Q: One phenylalanine on a strand of this target has three binder side chains gathered around it. The target is the endoribonuclease YbeY from Desulfitibacter, and the binder is an 88-residue minibinder.

Target sequence: MEAYVNNQQDKITVEQSLIIVLEDVIKFVLNKETIKDYEIGVTLVDDTYIQELNSKYRGKEMPTDVLSFPLTDEDELDGDTFVVGDVVISLETAERQSSEYGHSLLRETVYLLIHGIYHILGYTHDDVEKKKAMRAKEEDILKHFNVLR

Starting binder: MDIDDILFLLDQFVRPTPTFRKYREEMLERLEQAENPEEQVAVLKEFRKKDKENHRGLKFAIKLAQGKPRIYSSDDDDDDDRRRRRRR

Predicted structure:
Amino acid sequence: MEAYVNNQQDKITVEQSLIIVLEDVIKFVLNKETIKDYEIGVTLVDDTYIQELNSKYRGKEMPTDVLSFPLTDEDELDGDTFVVGDVVISLETAERQSSEYGHSLLRETVYLLIHGIYHILGYTHDDVEKKKAMRAKEEDILKHFNVLR
Amino acid sequence: MDIDDILFLLDQFVRPTPTFRKYREEMLERLEQAENPEEQVAVLKEFRKKDKENHRGLKFAIKLAQGKPRIYSSDDDDDDDRRRRRRR
């Protein structure tokens, strides 16, 4: 089981407790989805960094809050390890959104991570039933981590 | 896939392991000589076998060279999803 959470920005203070929570969230989500032997990367970046990725891979010259890079299709024979993909989160955008939505940066960052993971696993916006299921799963996970605080 | 795009991706998603540093120049030289995406994929797969610590990053490069990966941004969300994030 391998989750790589990497901080590559210095605009927002990142304490080790944030890294630990994100790692715990990854484990909880993937265990809930019955994925026990996995490889996933999470990179915390600033607006400039994510804008460059957004431009290169989506053709949009603007920042965004999260980019997800799924690696889950068809190459199921990497030994026992399920390669999930990468999630890239701008902490600058997450901070602005947390203020707008009226909750902490921690909760916004956890939400963006959960959201990114479920999109990698194939939950999409073009299927009403999958969208509803994804939202229910996201709410349950957020509630779990709120209770554990 | 343009070589500059490959370099950018490798710098972002591949760890600079001793194995990757050892083979990086050879890999890039062969990627530049590749005449089509299928040849690029073959080169990337060969080096993926050599660098077990970068299996994920090299798999991503392979998928991009194949034109297959779907990249999601929350900008693709609709208004219902944004309302969900407003809940306290």
């Amino acid at each position: 089981m391998e989750a790589y959470v990497n901080n590559q920005q210095d605009k927002i203070t990142v304490e080790q407790s944030l890294i630990i929570v994100l790692e715990d969230v990854i484990k909880f989500v993937l265990n809930k989805e019955t994925i026990k032997d996995y490889e996933i990367g999470v990179t915390l970046v600033d607006d400039t960094y994510i804008q460059e990725l957004n431009s290169k891979y989506r053709g949009k010259e603007m920042p965004t809050d999260v980019l997800s890079f799924p690696l889950t299709d068809e190459d199921e024979l990497d030994g026992d390890t399920f390669v999930v993909g990468d999630v890239v989160i701008s902490l600058e955008t997450a901070e602005r959104q947390s203020s707008e939505y009226g909750h902490s940066l921690l909760r916004e960052t956890v939400y963006l991570l959960i959201h990114g993971i479920y999109h990698i696993l194939g939950y999409t916006h073009d299927d009403v039933e999958k969208k509803k299921a994804m939202r229910a799963k996201e709410e349950d996970i957020l509630k779990h981590f709120n209770v554990l605080r | 896939m343009d070589i500059d795009d490959i370099l950018f991706l490798l710098d972002q998603f591949v760890r600079p392991t001793p194995t990757f540093r050892k083979y990086r120049e050879e890999m890039l030289e062969r990627l530049e000589q590749a005449e089509n995406p299928e040849e690029q994929v073959a080169v990337l797969k060969e080096f993926r076998k050599k660098d077990k610590e970068n299996h994920r990053g090299l798999k991503f490069a392979i998928k991009l060279a194949q034109g297959k990966p779907r990249i999601y941004s929350s900008d693709d969300d609709d208004d219902d999803d944004r309302r969900r994030r407003r809940r306290r």

How do they meet?

A: That phenylalanine is the target's F69, touched by the binder's F13, F60 and I71. Further along the binder, an acidic stretch and an arginine-rich tail form several salt bridges. Every structure and binding outcome here comes from prediction, not measurement.

Q: Does R83K+R86Y reduce how well the binder holds onto the target?

A: No, the predicted hold is about the same. Binder position 83 makes no lasting contact with either side chain. Y86 lies against the target's Y101, as R86 does, and adds a hydrogen bond to E100, while the binder's D80 loses its salt bridge to target R135. The starting design remains the running best.

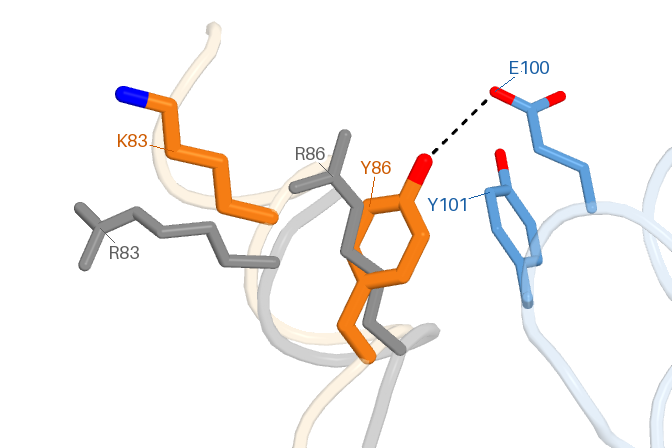
R83K+R86Y beside target E100 and Y101, with old side chains in gray, new ones in orange and target residues in blue. The close-ups each come from a single predicted structure, whose polar contacts are dashed; the text counts only contacts that most of the models share.

Q: Is F13M+Y72N worth pursuing for binding?

A: No, it is predicted to bind worse. F13 rests on the target's F69, D86 and V88, while Y72 pairs backbones with target S68 and touches H119 and H125. The variant cannot be placed reliably. Removing two aromatic rings plausibly costs packing, but neither mutation can be singled out.

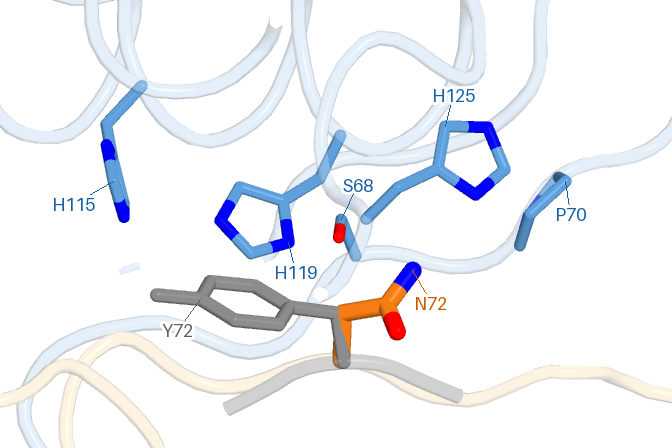
Y72N with target S68, P70, H115, H119 and H125.

Q: If we swap in D5L+D78M, does the binder hold on any differently?

A: Yes, its modelled hold weakens. D5 forms a salt bridge with the target's K56, and D78 with its K131 and R135. Uncharged replacements cannot make those pairs, though without a trustworthy structure of the variant it is unclear which loss matters.

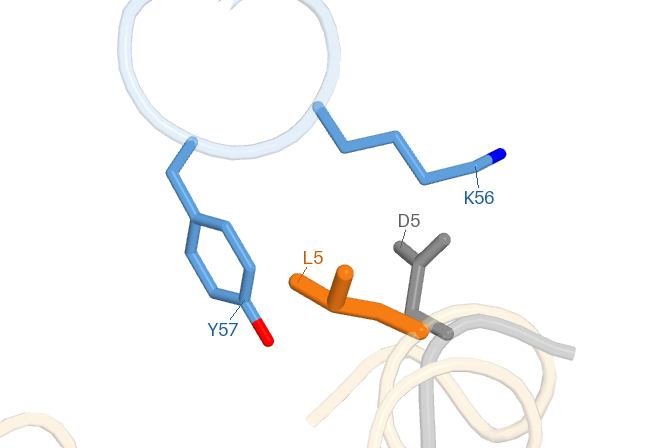
D5L with target K56 and Y57.

Q: Rate R85Q: helps, hurts, or neutral?

A: Neutral, by prediction. Glutamine gives up the salt bridges to the target's D65 and E108, keeps touching Y111 and reaches R135. The binder's neighbouring R86 takes over the D65 bridge, which may compensate.

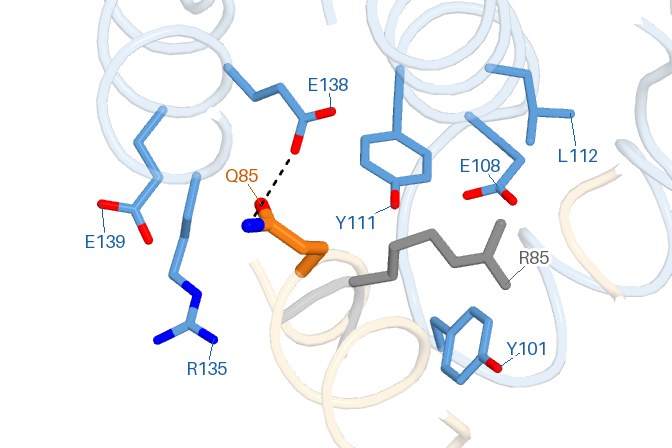
R85Q among target residues including Y101, E108, Y111 and R135.

Q: Would dropping F60H+R88Q from the panel mean missing a better binder?

A: Yes, keep it: predicted binding is far better, and it becomes the running best. H60 retains the phenylalanine's packing against target F69 and L71 and adds a hydrogen bond to D86. A polar ring seems suited to a spot where hydrophobic surface meets a carboxylate. Q88 hydrogen bonds to target E139, whereas R88 only grazes R107. The binder's first helix also gains hydrogen bonds to target Y57 and T43. The two mutations arrive together, so the credit cannot be divided.

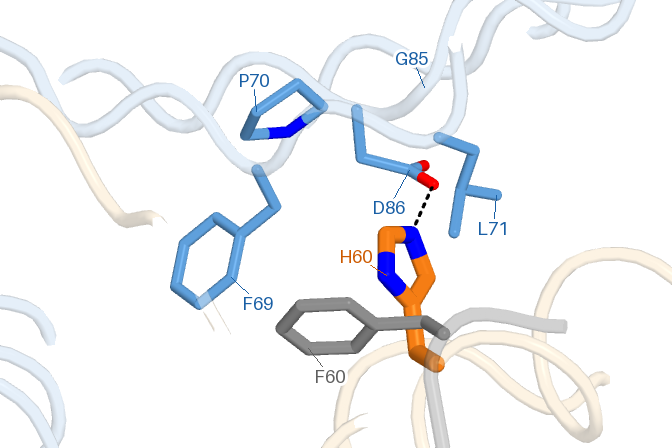
F60H with target F69, P70, L71, G85 and D86.

Q: Is binding diminished when F13Y is added to that design?

A: Yes, and the predicted drop is large. F13 touches the target's F69, D86 and V88, but tyrosine keeps only D86. The binder's D5 and L9 also lose their backbone hydrogen bonds to target Y57. The extra hydroxyl probably fits this largely hydrophobic spot poorly and unsettles the first helix.

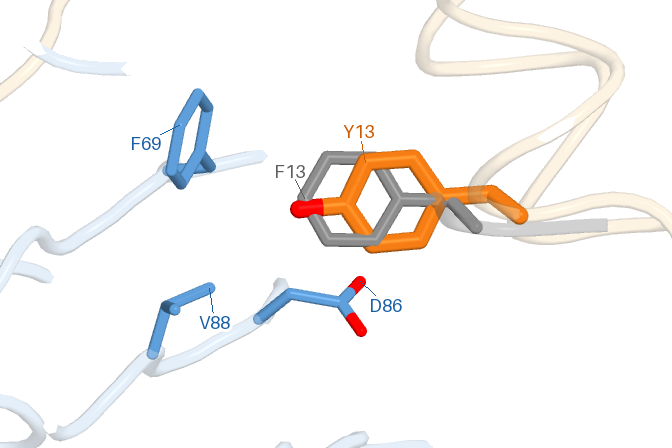
F13Y with target F69, D86 and V88.

Q: Does R87H loosen the binder's hold?

A: No, the computed hold is essentially unaffected. Neither arginine nor histidine engages the target consistently from this position in the binder's last helix, and R87 stays.

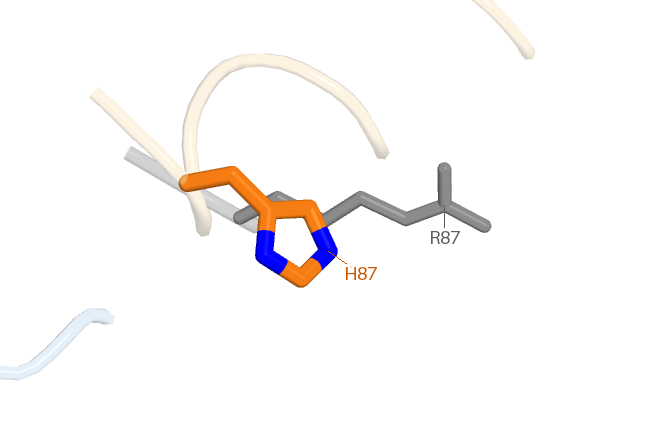
R87H, with no target residue near enough to draw.

Q: Is R86Y worth pursuing by itself?

A: Not for binding, which is predicted to be about unchanged. A salt bridge to the target's E100 becomes a hydrogen bond with some packing, and contact with Y101 persists. It looks like an even trade.

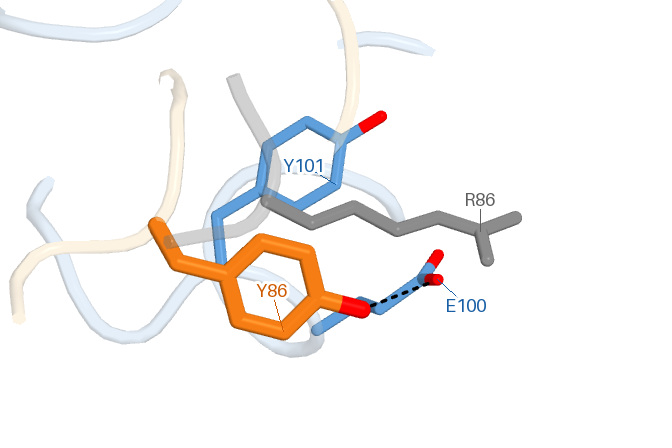
R86Y with target E100 and Y101.

Q: With Q12A swapped in, is the hold any different?

A: Yes, the binder is expected to hold on better, making this the running best. Q12, in the first helix, hydrogen bonds to the target's T43 and Y49 and lies against Y49 and L53. Alanine still touches Y49 and makes backbone hydrogen bonds with target Q8 and T43. A small side chain may let the helix itself settle closer.

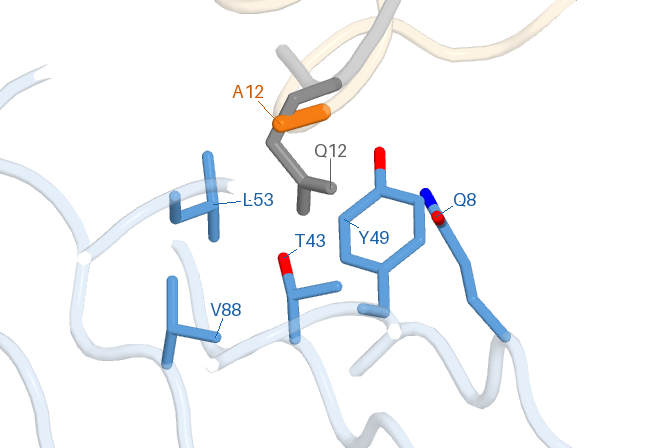
Q12A with target Q8, T43, Y49, L53 and V88.

Q: Does I71V help, hurt, or do neither?

A: It hurts predicted binding. In this binder loop, valine keeps the isoleucine's contacts with target Y57, R58 and F69 and even adds L67, so the local contacts don't explain the result. The cost may be indirect, since the binder's F8 and L9 lose contacts with Y57, and L9 with F69 too.

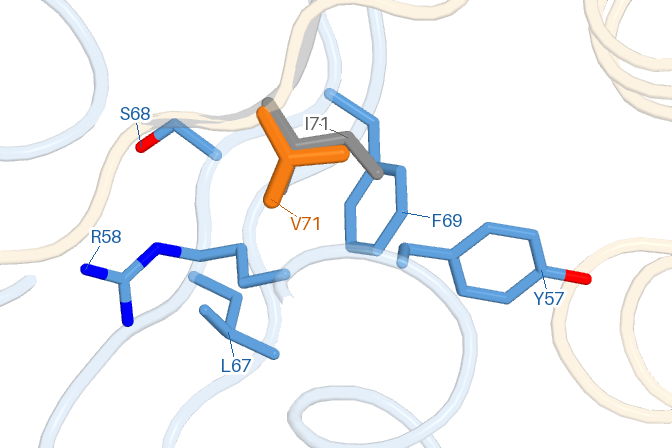
I71V with target Y57, R58, L67, S68 and F69.

Q: If I leave out A12M, am I missing a better binder?

A: No, drop it; modelled binding declines. Methionine touches more of the target, at T43, Y49, L53 and V88, but alanine's backbone hydrogen bonds disappear, and the binder's L9 comes off target F69. That fits the idea that a long side chain here keeps the helix from seating well.

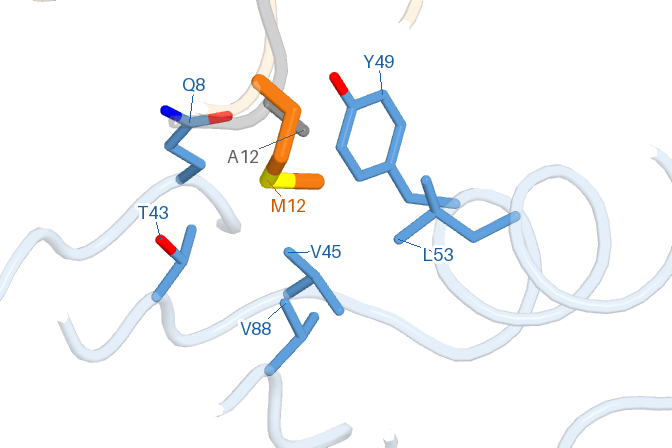
A12M with target Q8, T43, V45, Y49, L53 and V88.

Q: Is binding diminished in the P69L variant?

A: No, it is predicted to be enhanced, and this becomes the running best. The binder's P69 sits in a loop without a stable target contact, whereas leucine reaches the rings of target Y57 and F69. The binder's I71 also picks up target L67. Leucine probably extends the hydrophobic cluster, and removing proline may let the loop adjust.

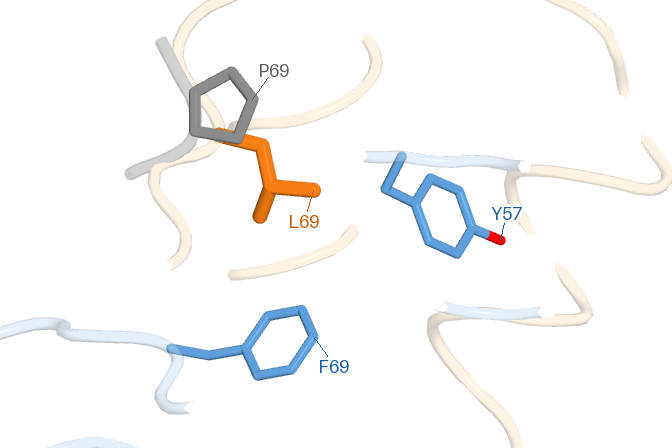
P69L with target Y57 and F69.

Q: Does K59R weaken the hold on the target?

A: No, the predicted hold is much the same. K59, in the fourth helix, forms salt bridges with the target's E74 and E76. Arginine instead hydrogen bonds to the backbone of target L71, which both side chains touch. One polar interaction apparently stands in for another, and K59 stays.

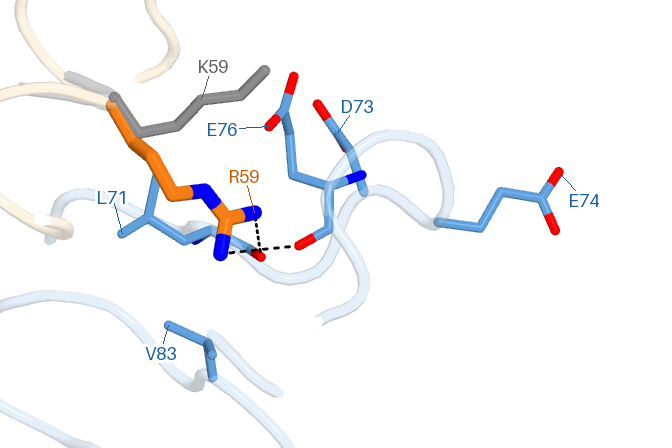
K59R with target L71, D73, E74, E76 and V83.

Q: Is R87H worth pursuing on the current running best?

A: Not for binding, where the prediction is again level. Binder position 87 still has no regular partner on the target with either side chain.

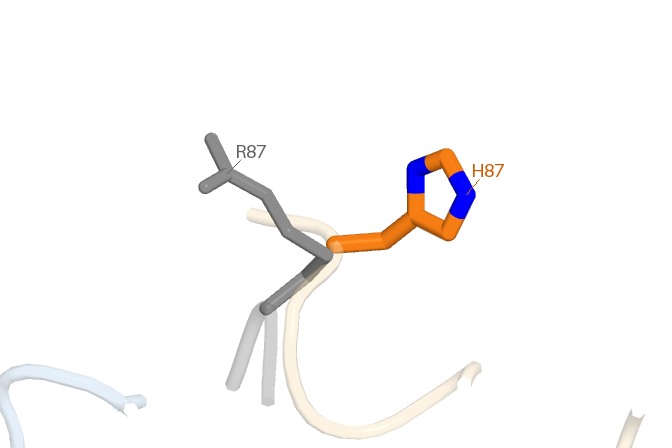
R87H, without any target residue close enough to show.

Q: Does swapping in I71V+D81E change the hold?

A: Not really; it is modelled about as before, so neither mutation is kept. V71 loses the target's Y57 but retains R58, L67 and F69. E81 preserves the salt bridge to target R135, loses H125 and approaches the like charge of E138. Valine's earlier penalty does not show, perhaps because the binder's L69 now covers Y57, though D81E could also contribute.

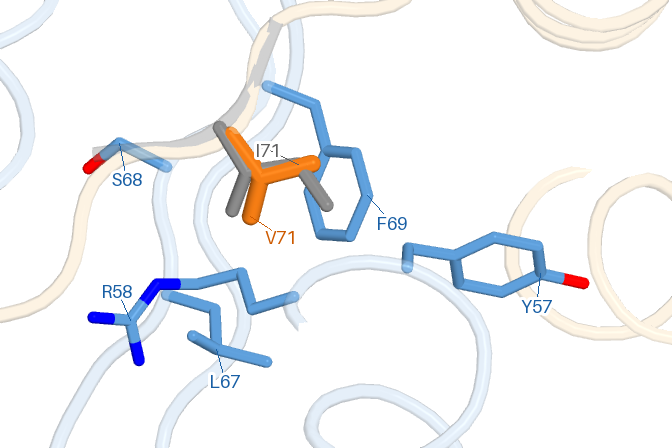
I71V beside target Y57, R58, L67, S68 and F69.

Q: How does E32A rate: helpful, harmful, or neutral?

A: Neutral for computed binding. It lies in the binder's second helix, where neither glutamate nor alanine keeps contact with the target.

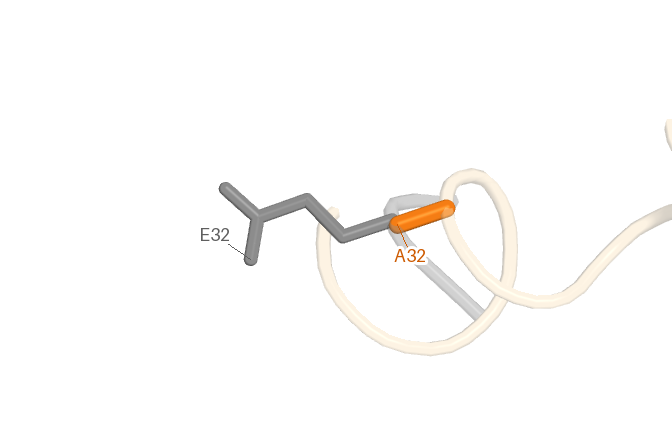
E32A, with no target residue within drawing range.

Q: Would setting aside I71H+S74V mean passing over a better binder?

A: No, predicted binding falls sharply. H71 hydrogen bonds to the backbone of target Y57 but loses L67. V74 trades serine's hydrogen bond to target D65 for packing against D65, V66 and H115. The binder's L9 also leaves target F69. A polar ring in the hydrophobic cluster could be costly, as could a nonpolar group against a carboxylate, and this variant cannot separate them.

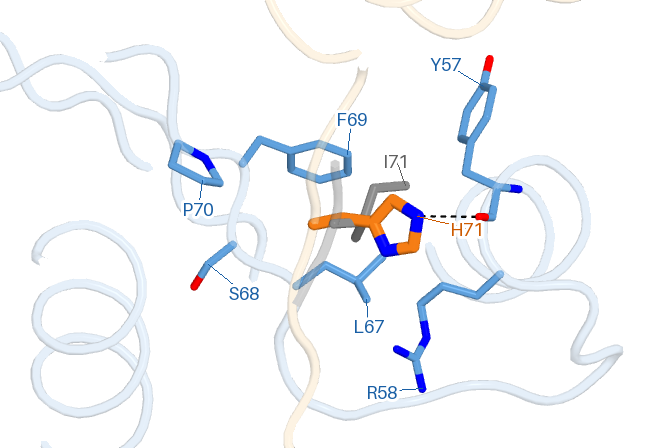
I71H with target Y57, R58, L67, S68, F69 and P70.

Q: Does D5A+R86Y diminish binding?

A: No, predicted binding stays about level, and the running best stands. A5 loses the salt bridge to the target's K56 but keeps the backbone hydrogen bond to Y57. Y86 stays against target Y101 and adds hydrogen bonds to Q97 and E108. Since R86Y alone is neutral in an earlier design, the K56 bridge seems dispensable.

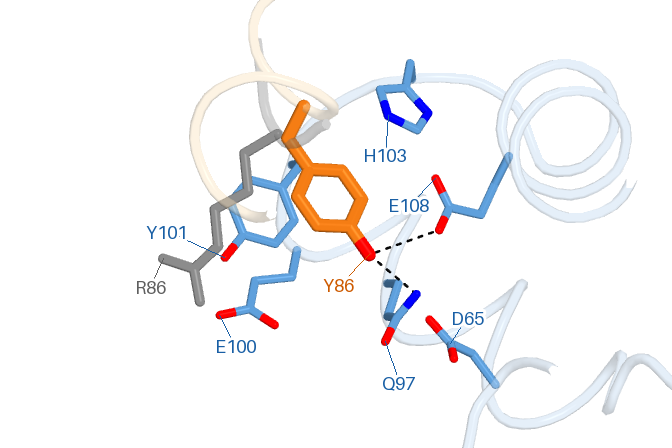
R86Y with target D65, Q97, E100, Y101, H103 and E108.

Q: Which design comes out best overall?

A: The one carrying Q12A+F60H+P69L+R88Q. It is predicted to bind far better than the start, with a confidently modelled interface.

Its sequence: MDIDDILFLLDAFVRPTPTFRKYREEMLERLEQAENPEEQVAVLKEFRKKDKENHRGLKHAIKLAQGKLRIYSSDDDDDDDRRRRRRQ

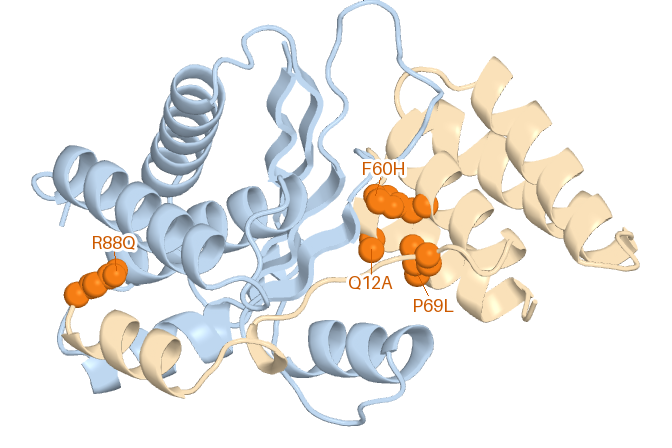
The whole final complex, with the target pale blue, the binder pale orange and side chains that differ from the start as orange spheres.

Q: What does this target want from a binder?

A: The predictions favor hydrophobic packing around the target's Y57 and F69, supplied by the binder's F8, L9, F13, L69 and I71. They favor a small residue at binder position 12, where alanine allows backbone hydrogen bonds. Histidine at 60 offers both packing and a hydrogen bond to target D86, though its gain is seen only together with Q88.

The best model also pairs the backbone of binder Y72 with target S68 and lays the polar and acidic stretch from S73 to D81 against the target's R58, D65, K131 and R135. No variant isolates those contacts.

The predictions argue against tyrosine at binder position 13 and long side chains at 12, and suggest caution in replacing I71. The pairs F13M+Y72N, D5L+D78M and I71H+S74V are also disfavored. The mutations tried at binder positions 32, 59, 83 and 85 to 87 leave expected binding about where it is, even when they add hydrogen bonds.